# A minibinder for a Burkholderiales DUF2520 protein

Our target was a DUF2520 domain-containing protein from Burkholderiales.

Target sequence: MKSLTKSLNIIGAGKVGRVLGRQFSQHQVFHLGQVCNRSLASALDALQFIGAGEAISDMAQLQPADVTMLTVPDDQIQASCAALLELGLLLPGSVLFHCSGAKASTELAAASALGVQIASLHPVRSFADPAALAANFSGSICSIEGDAAALIILSTALNAIDAKVVEIQAENKLLYHAGSVFASNYLVTLMETALQAYQAAGIPRETALAMAQPLATLSLDNVFKLGTAAALTGPIARGDMQTVGLQQQVVERWDKTAGDLYQAFIPPTIELAARKKTL

Starting binder: DDDSDANKVLFVVNITNGRVRVRRVAPGPDPEKYRDPNADATLYVWDSEDGSSSTDVIDVVLRYLASQ

This is the structural model for those sequences.
Amino acid sequence: MKSLTKSLNIIGAGKVGRVLGRQFSQHQVFHLGQVCNRSLASALDALQFIGAGEAISDMAQLQPADVTMLTVPDDQIQASCAALLELGLLLPGSVLFHCSGAKASTELAAASALGVQIASLHPVRSFADPAALAANFSGSICSIEGDAAALIILSTALNAIDAKVVEIQAENKLLYHAGSVFASNYLVTLMETALQAYQAAGIPRETALAMAQPLATLSLDNVFKLGTAAALTGPIARGDMQTVGLQQQVVERWDKTAGDLYQAFIPPTIELAARKKTL
Amino acid sequence: DDDSDANKVLFVVNITNGRVRVRRVAPGPDPEKYRDPNADATLYVWDSEDGSSSTDVIDVVLRYLASQ
């Protein structure tokens, strides 16, 4: 029955908060109570996106809710939790969670002493275009960790919006997030290094990008189709360690940092090549 | 029918003691049916369905509050 729907307050509704708020409201998973941002204008902007709720900019105007979502910047999670506790806004048995990929649910440990059920819920998606993401949220992977009672409520809510739940351990949160950083952020950095090597070899940057694009996209496609070992090509895969040695030396002379990166890739690529040979 | 407003929705804004509640509703011929009789004021804002216009609801509400 919709009359038994738990209430949701959102603190710091940026891109993550408004996309999740819209999903939970549209699917009638939670009843949107209040959205509290640092300014009334930003809270109204979030509510226009979400489609329901009360806009406030003063935490003193908050009322307790069954579920509180903190989508503030990571460095404000503990301070926001402390402010909610000071104001008496977190009742025993209620759920408090944040959405940081890097921080564990234990950032909210101050609330646990009062019987608040704490958790972290991290959508593994780009929030660069919130409207596009909200329109295509179904199937999104969301990682959760925290108190068992909170995880029951959050997994039920995520299933109701057709997300895919992955439970992780809080102590593994940093390593879990580092995996995403390798797959996303450091992929970008690796491409920058490749473009700079082409440019140092005399190729204009626009041409270097056009050369690199099909190589990078085919390699990634093969990784997802075949796995990393089967997708590996190049001199290490064929056992040409003379070429590897000469290239490392040339890269080192061109740029020390790039040389260190090239060297760091050699041992794990050799291990991957050995695995490929057993296929 | 080639109405440029076909993708617009209605945002009903109820204001009581400076508290601002926003609700998106399907458009219809009688927006007054969404009025909260306990509100000090009710504002009606037509905007895009996805809420991508960040100025219309914000501007209407902030202008109203400033006039009080």

Every structure and binding outcome here came from computation, and none from experiment.

## The binder's second strand

Consider first R to K at position 19 with V to K at position 20. Predicted affinity fell relative to the template, meaning the best design so far. Binder R19 had formed a salt bridge with target E54, and binder V20 a backbone hydrogen bond with target A55. In a shifted pose, K19 paired with target D58, while K20 reached target L40 and Q61. Binder V22 also lost its backbone bond to target G53, suggesting that the pairing between strands had loosened.

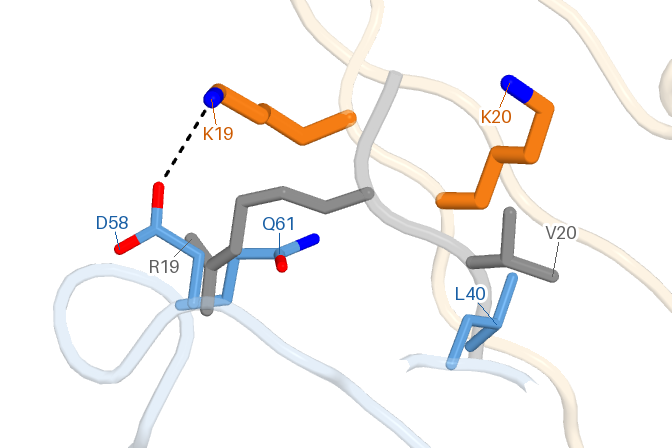
R to K at position 19 and V to K at position 20, with old side chains gray, new ones orange, and target L40, D58 and Q61 blue. Here and below, any dashes link polar atoms that lie close in one sampled model; only those that persist from model to model count as bonds in the text.

Next came R to Y at position 24: a large predicted regression from the template. Binder R24 had rested against target G51 and bonded to its backbone. Tyrosine could not be placed reliably, so we can only suspect that its rigid ring suited this loop poorly.

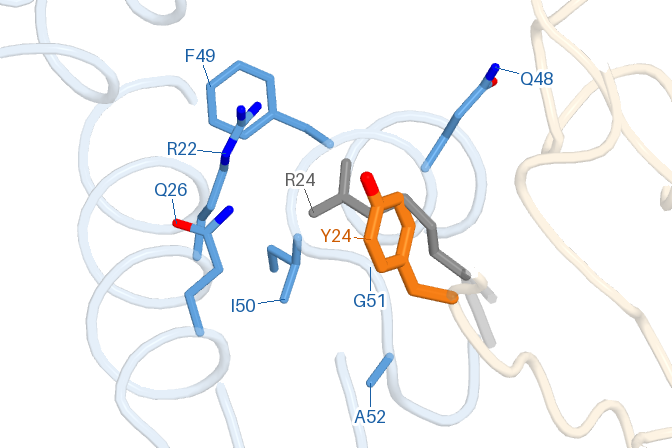
R to Y at position 24, overlaid on the earlier pose near target R22, Q26 and Q48 through A52.

R to E at position 21 likely disfavored complex formation. Binder R21 had made a salt bridge with target E54, whereas glutamate only grazed target G53 and E54. Replacing an attraction with two like charges plausibly explained the loss.

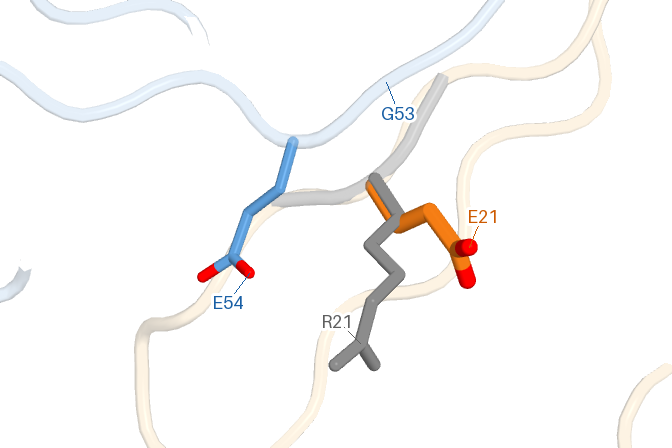
R to E at position 21, beside target G53 and E54.

Given V to K at position 20 alone, the design was expected to fall short of the template. Lysine again traded the backbone bond to target A55 for contacts with target L40 and Q61, and binder R19 moved from target E54 to D58. This one mutation was therefore enough to displace the strand.

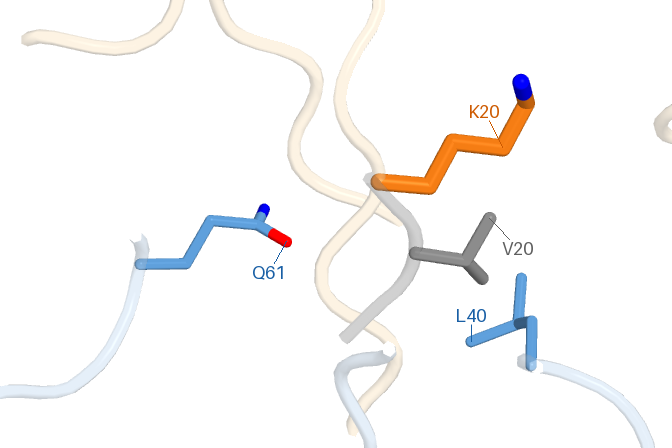
V to K at position 20, with target L40 and Q61.

## The binder's second helix

Following D to T at position 56, the binder was predicted to hold the target more tightly, and it became the template. Aspartate had made no lasting contact, and threonine merely brushed target Q48, although binder V20 now settled against target L44. The benefit may have been indirect.

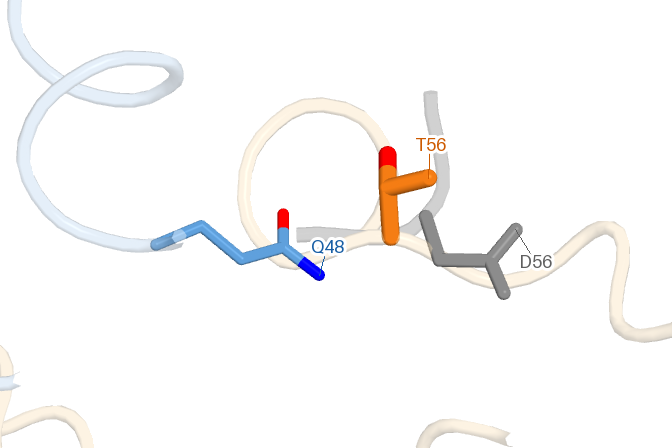
D to T at position 56, near target Q48.

Once V to K at position 57 was introduced, modelled binding became far weaker. Binder V57 had lain against target Q48, with a backbone hydrogen bond to it as well. Lysine gave no dependable pose; a long, charged side chain was presumably hard to accommodate there.

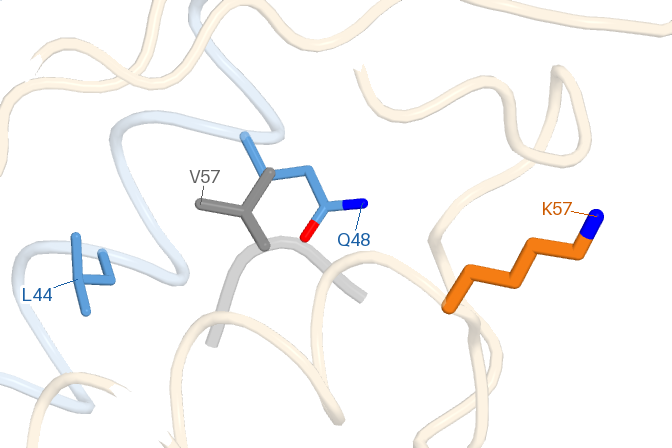
V to K at position 57, overlaid on the earlier pose beside target L44 and Q48.

Now consider V to S at position 57. Predicted affinity dropped far below the template's. Serine scarcely reached target Q48, the pose moved, and binder V20 left target L44. Since both a long and a small polar residue fared badly, valine's compact, nonpolar bulk seemed to matter.

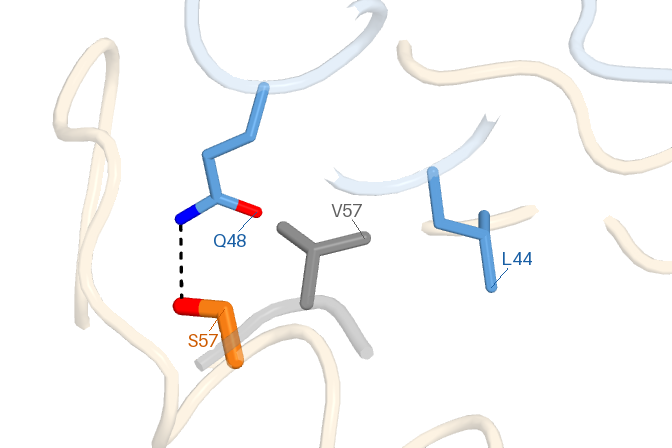
V to S at position 57, with target L44 and Q48.

Then came T to Q at position 56: a computed step back from the template. The light touch on target Q48 vanished, and as the binder shifted, its F11 lost target Q48 and its V20 lost target L44. Glutamine is also neutral, so threonine's advantage probably involved its short, branched shape as well as any effect of charge.

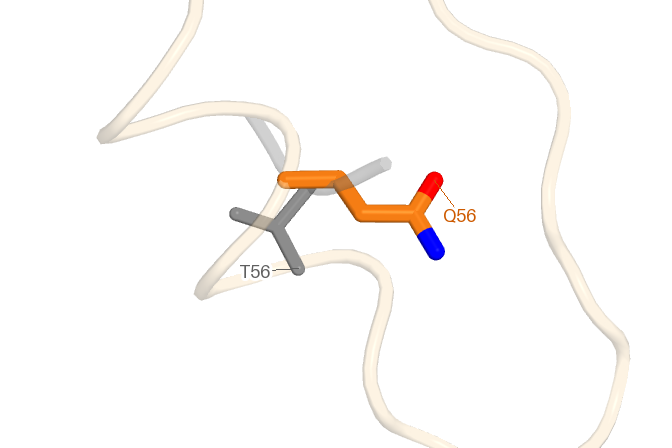
T to Q at position 56, with no target residue near enough to draw.

## The binder's strands and loops

V to N at position 22 with R to L at position 24 likely disfavored complex formation strongly. Binder V22 had packed against target L47 and paired with the backbone of target G53, while binder R24 paired with target G51. No trustworthy pose emerged. A polar asparagine would be a poor partner for leucine, but this design could not separate the two mutations.

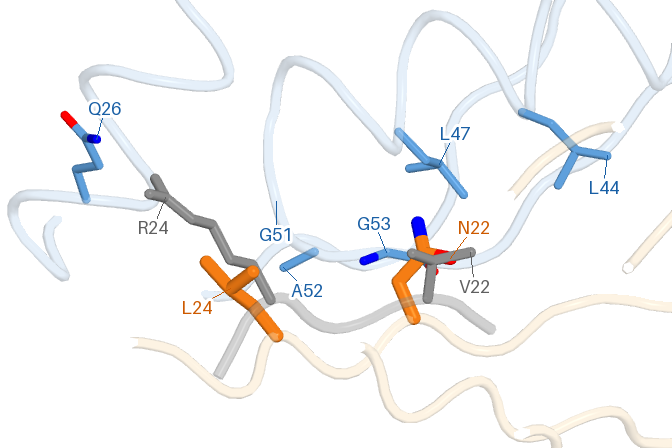
V to N at position 22 and R to L at position 24, overlaid on the earlier pose near target L47, G51 and G53.

Given P to E at position 29, the design was expected to surpass the template, and it was carried forward. Neither residue at this loop position kept contact with the target. Elsewhere, binder R23 met target A52, and binder E49 gained a backbone hydrogen bond with target R22. The contacts did not reveal how the mutation brought this about.

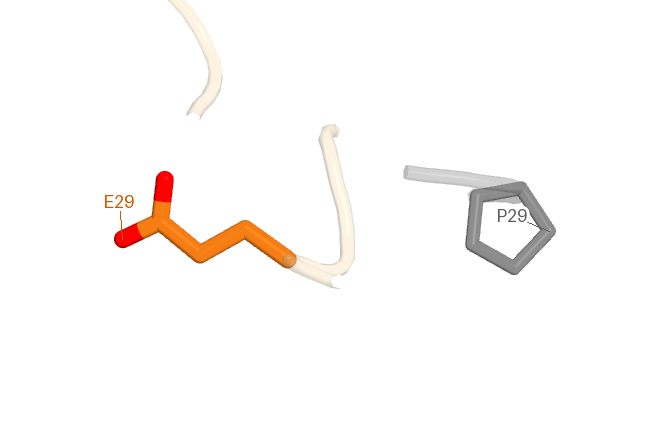
P to E at position 29, with no target residue within drawing range.

Following F to Q at position 11 and G to K at position 51, predicted binding was far looser. The ring of binder F11 had leaned on target Q48, which glutamine hardly reached. Binder G51 had skimmed target D45 and Q48, whereas lysine skimmed target F49. Nearby, binder S48 and E49 lost their backbone bonds to target Q48 and R22, respectively. Losing the ring, losing the flexible glycine, or both could have been responsible.

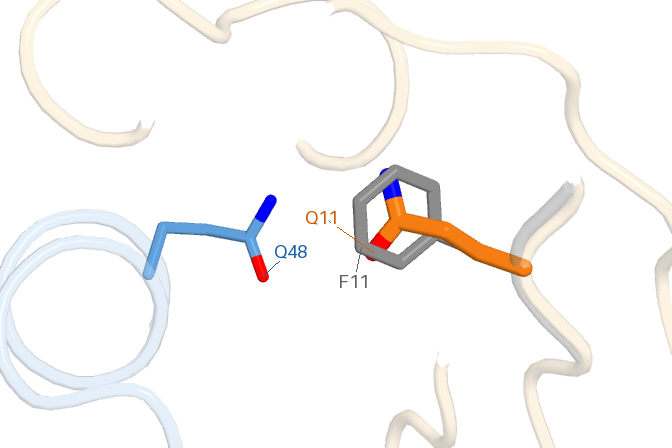
F to Q at position 11, beside target Q48.

## Around target L44 and D45

Once I to K at position 58 was introduced, the binder was modelled as neither tighter nor weaker, and the template stayed. Isoleucine had packed against target A41, L44 and D45. Lysine kept the first two contacts and formed a salt bridge with D45. However, the pose shifted and binder R19 lost its bridge to target E54, so gains and losses may have cancelled.

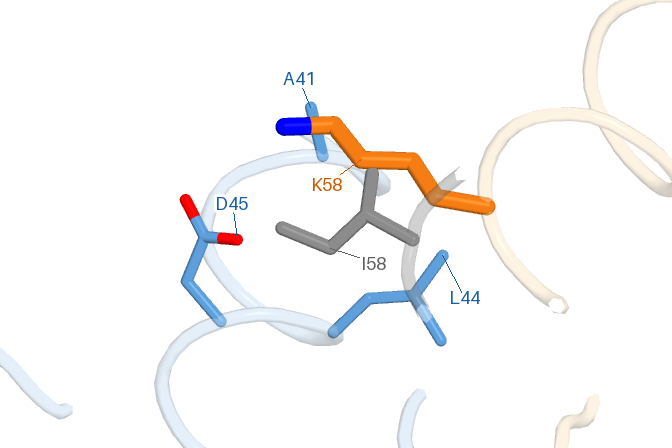
I to K at position 58, with target A41, L44 and D45.

Consider R to N at position 23 together with I to T at position 58. Predicted affinity rose, and this became the template. Binder N23 only grazed target G51 and A52, where arginine had rested on A52. Binder T58 kept contact with target A41 and L44 and added hydrogen bonds to the side chain and backbone of target D45. Binder R21 also bonded to the backbone of target G33, and binder L62 met target A41. Threonine's methyl and hydroxyl groups seemed suited to this mixed surface, though neither mutation was tested alone.

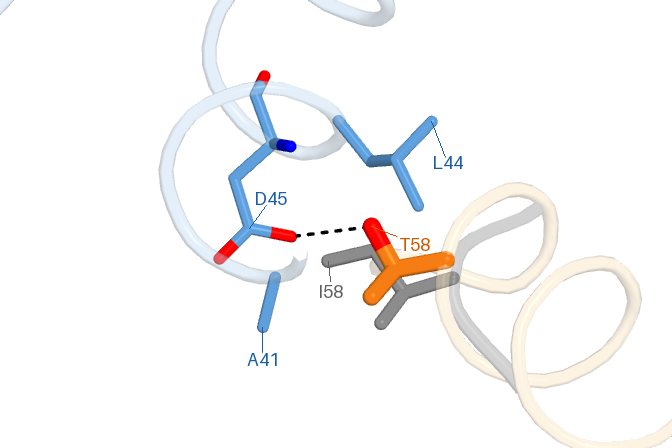
I to T at position 58, with target A41, L44 and D45.

Next was V to E at position 20: a large predicted regression. Binder V20 had combined packing on target L44 with the backbone bond to target A55, and glutamate left the pose uncertain. Together with the lysine result, this suggested that the site tolerated neither charge.

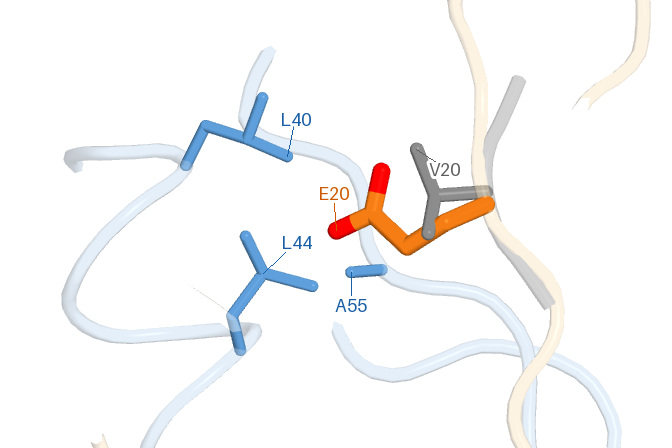
V to E at position 20, overlaid on the earlier pose near target L40, L44 and A55.

T to M at position 58 likely made complex formation less favorable. Methionine still covered target A41 and L44 but lost both hydrogen bonds to target D45. New bonds from binder D47 and V57 to target Q48 apparently did not compensate, which supported a role for threonine's hydroxyl.

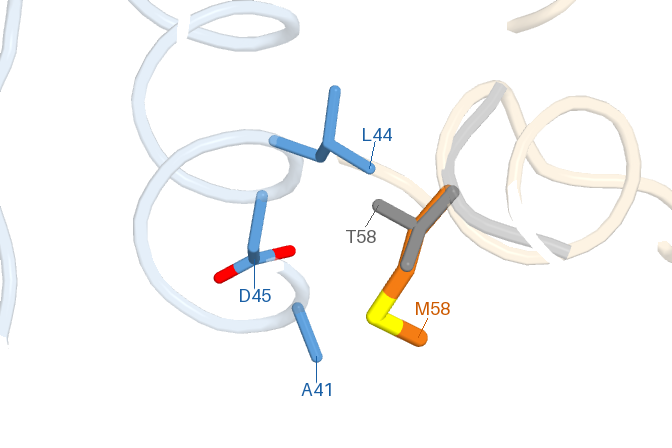
T to M at position 58, with target A41, L44 and D45.

## The loop beside target R22

Given E to D at position 49, the design was expected to equal the template, which was retained. Both residues made a backbone hydrogen bond with target R22, so shortening the side chain while keeping its charge probably mattered little.

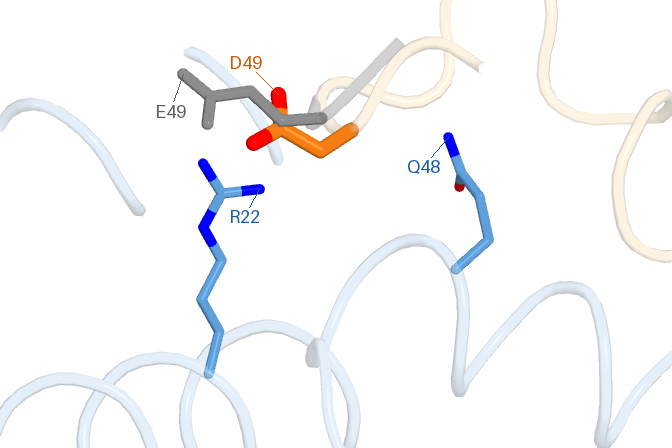
E to D at position 49, with target R22 and Q48.

## The whole interface

The best design overall carried R to N at position 23, P to E at position 29, D to T at position 56 and I to T at position 58. It was predicted to bind far better than the starting binder, with a confidently modelled interface.

Final binder: DDDSDANKVLFVVNITNGRVRVNRVAPGEDPEKYRDPNADATLYVWDSEDGSSSTTVTDVVLRYLASQ

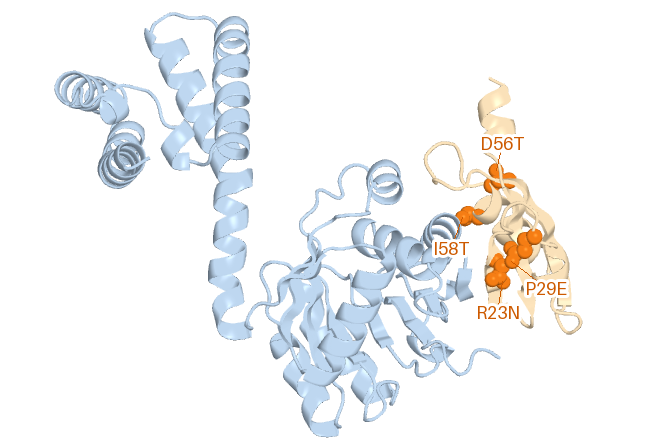
The final complex, with the target pale blue, the binder pale orange, and side chains that differ from the start as orange spheres.

So what did this target want? The predictions favored a binder strand whose positions 20, 22 and 24 paired with the backbone of target A55, G53 and G51. Along it, they favored valines at 20 and 22 against target L44 and L47, and arginines at 19, 21 and 24, with R19 bridging to target E54. Positions 19 and 22 were never varied alone, so those preferences were less certain.

Against the target's helix, the predictions favored nonpolar F11 and V57 beside target Q48, binder V61 and L62 against target L44, and a small hydroxyl-bearing residue at 58 for target D45. Binder T56 and E29 appeared to help indirectly. The changes to avoid were a charge at 20, an acid at 21, tyrosine at 24, glutamine at 56, a polar residue at 57, methionine at 58, and glutamine at 11 combined with lysine at 51.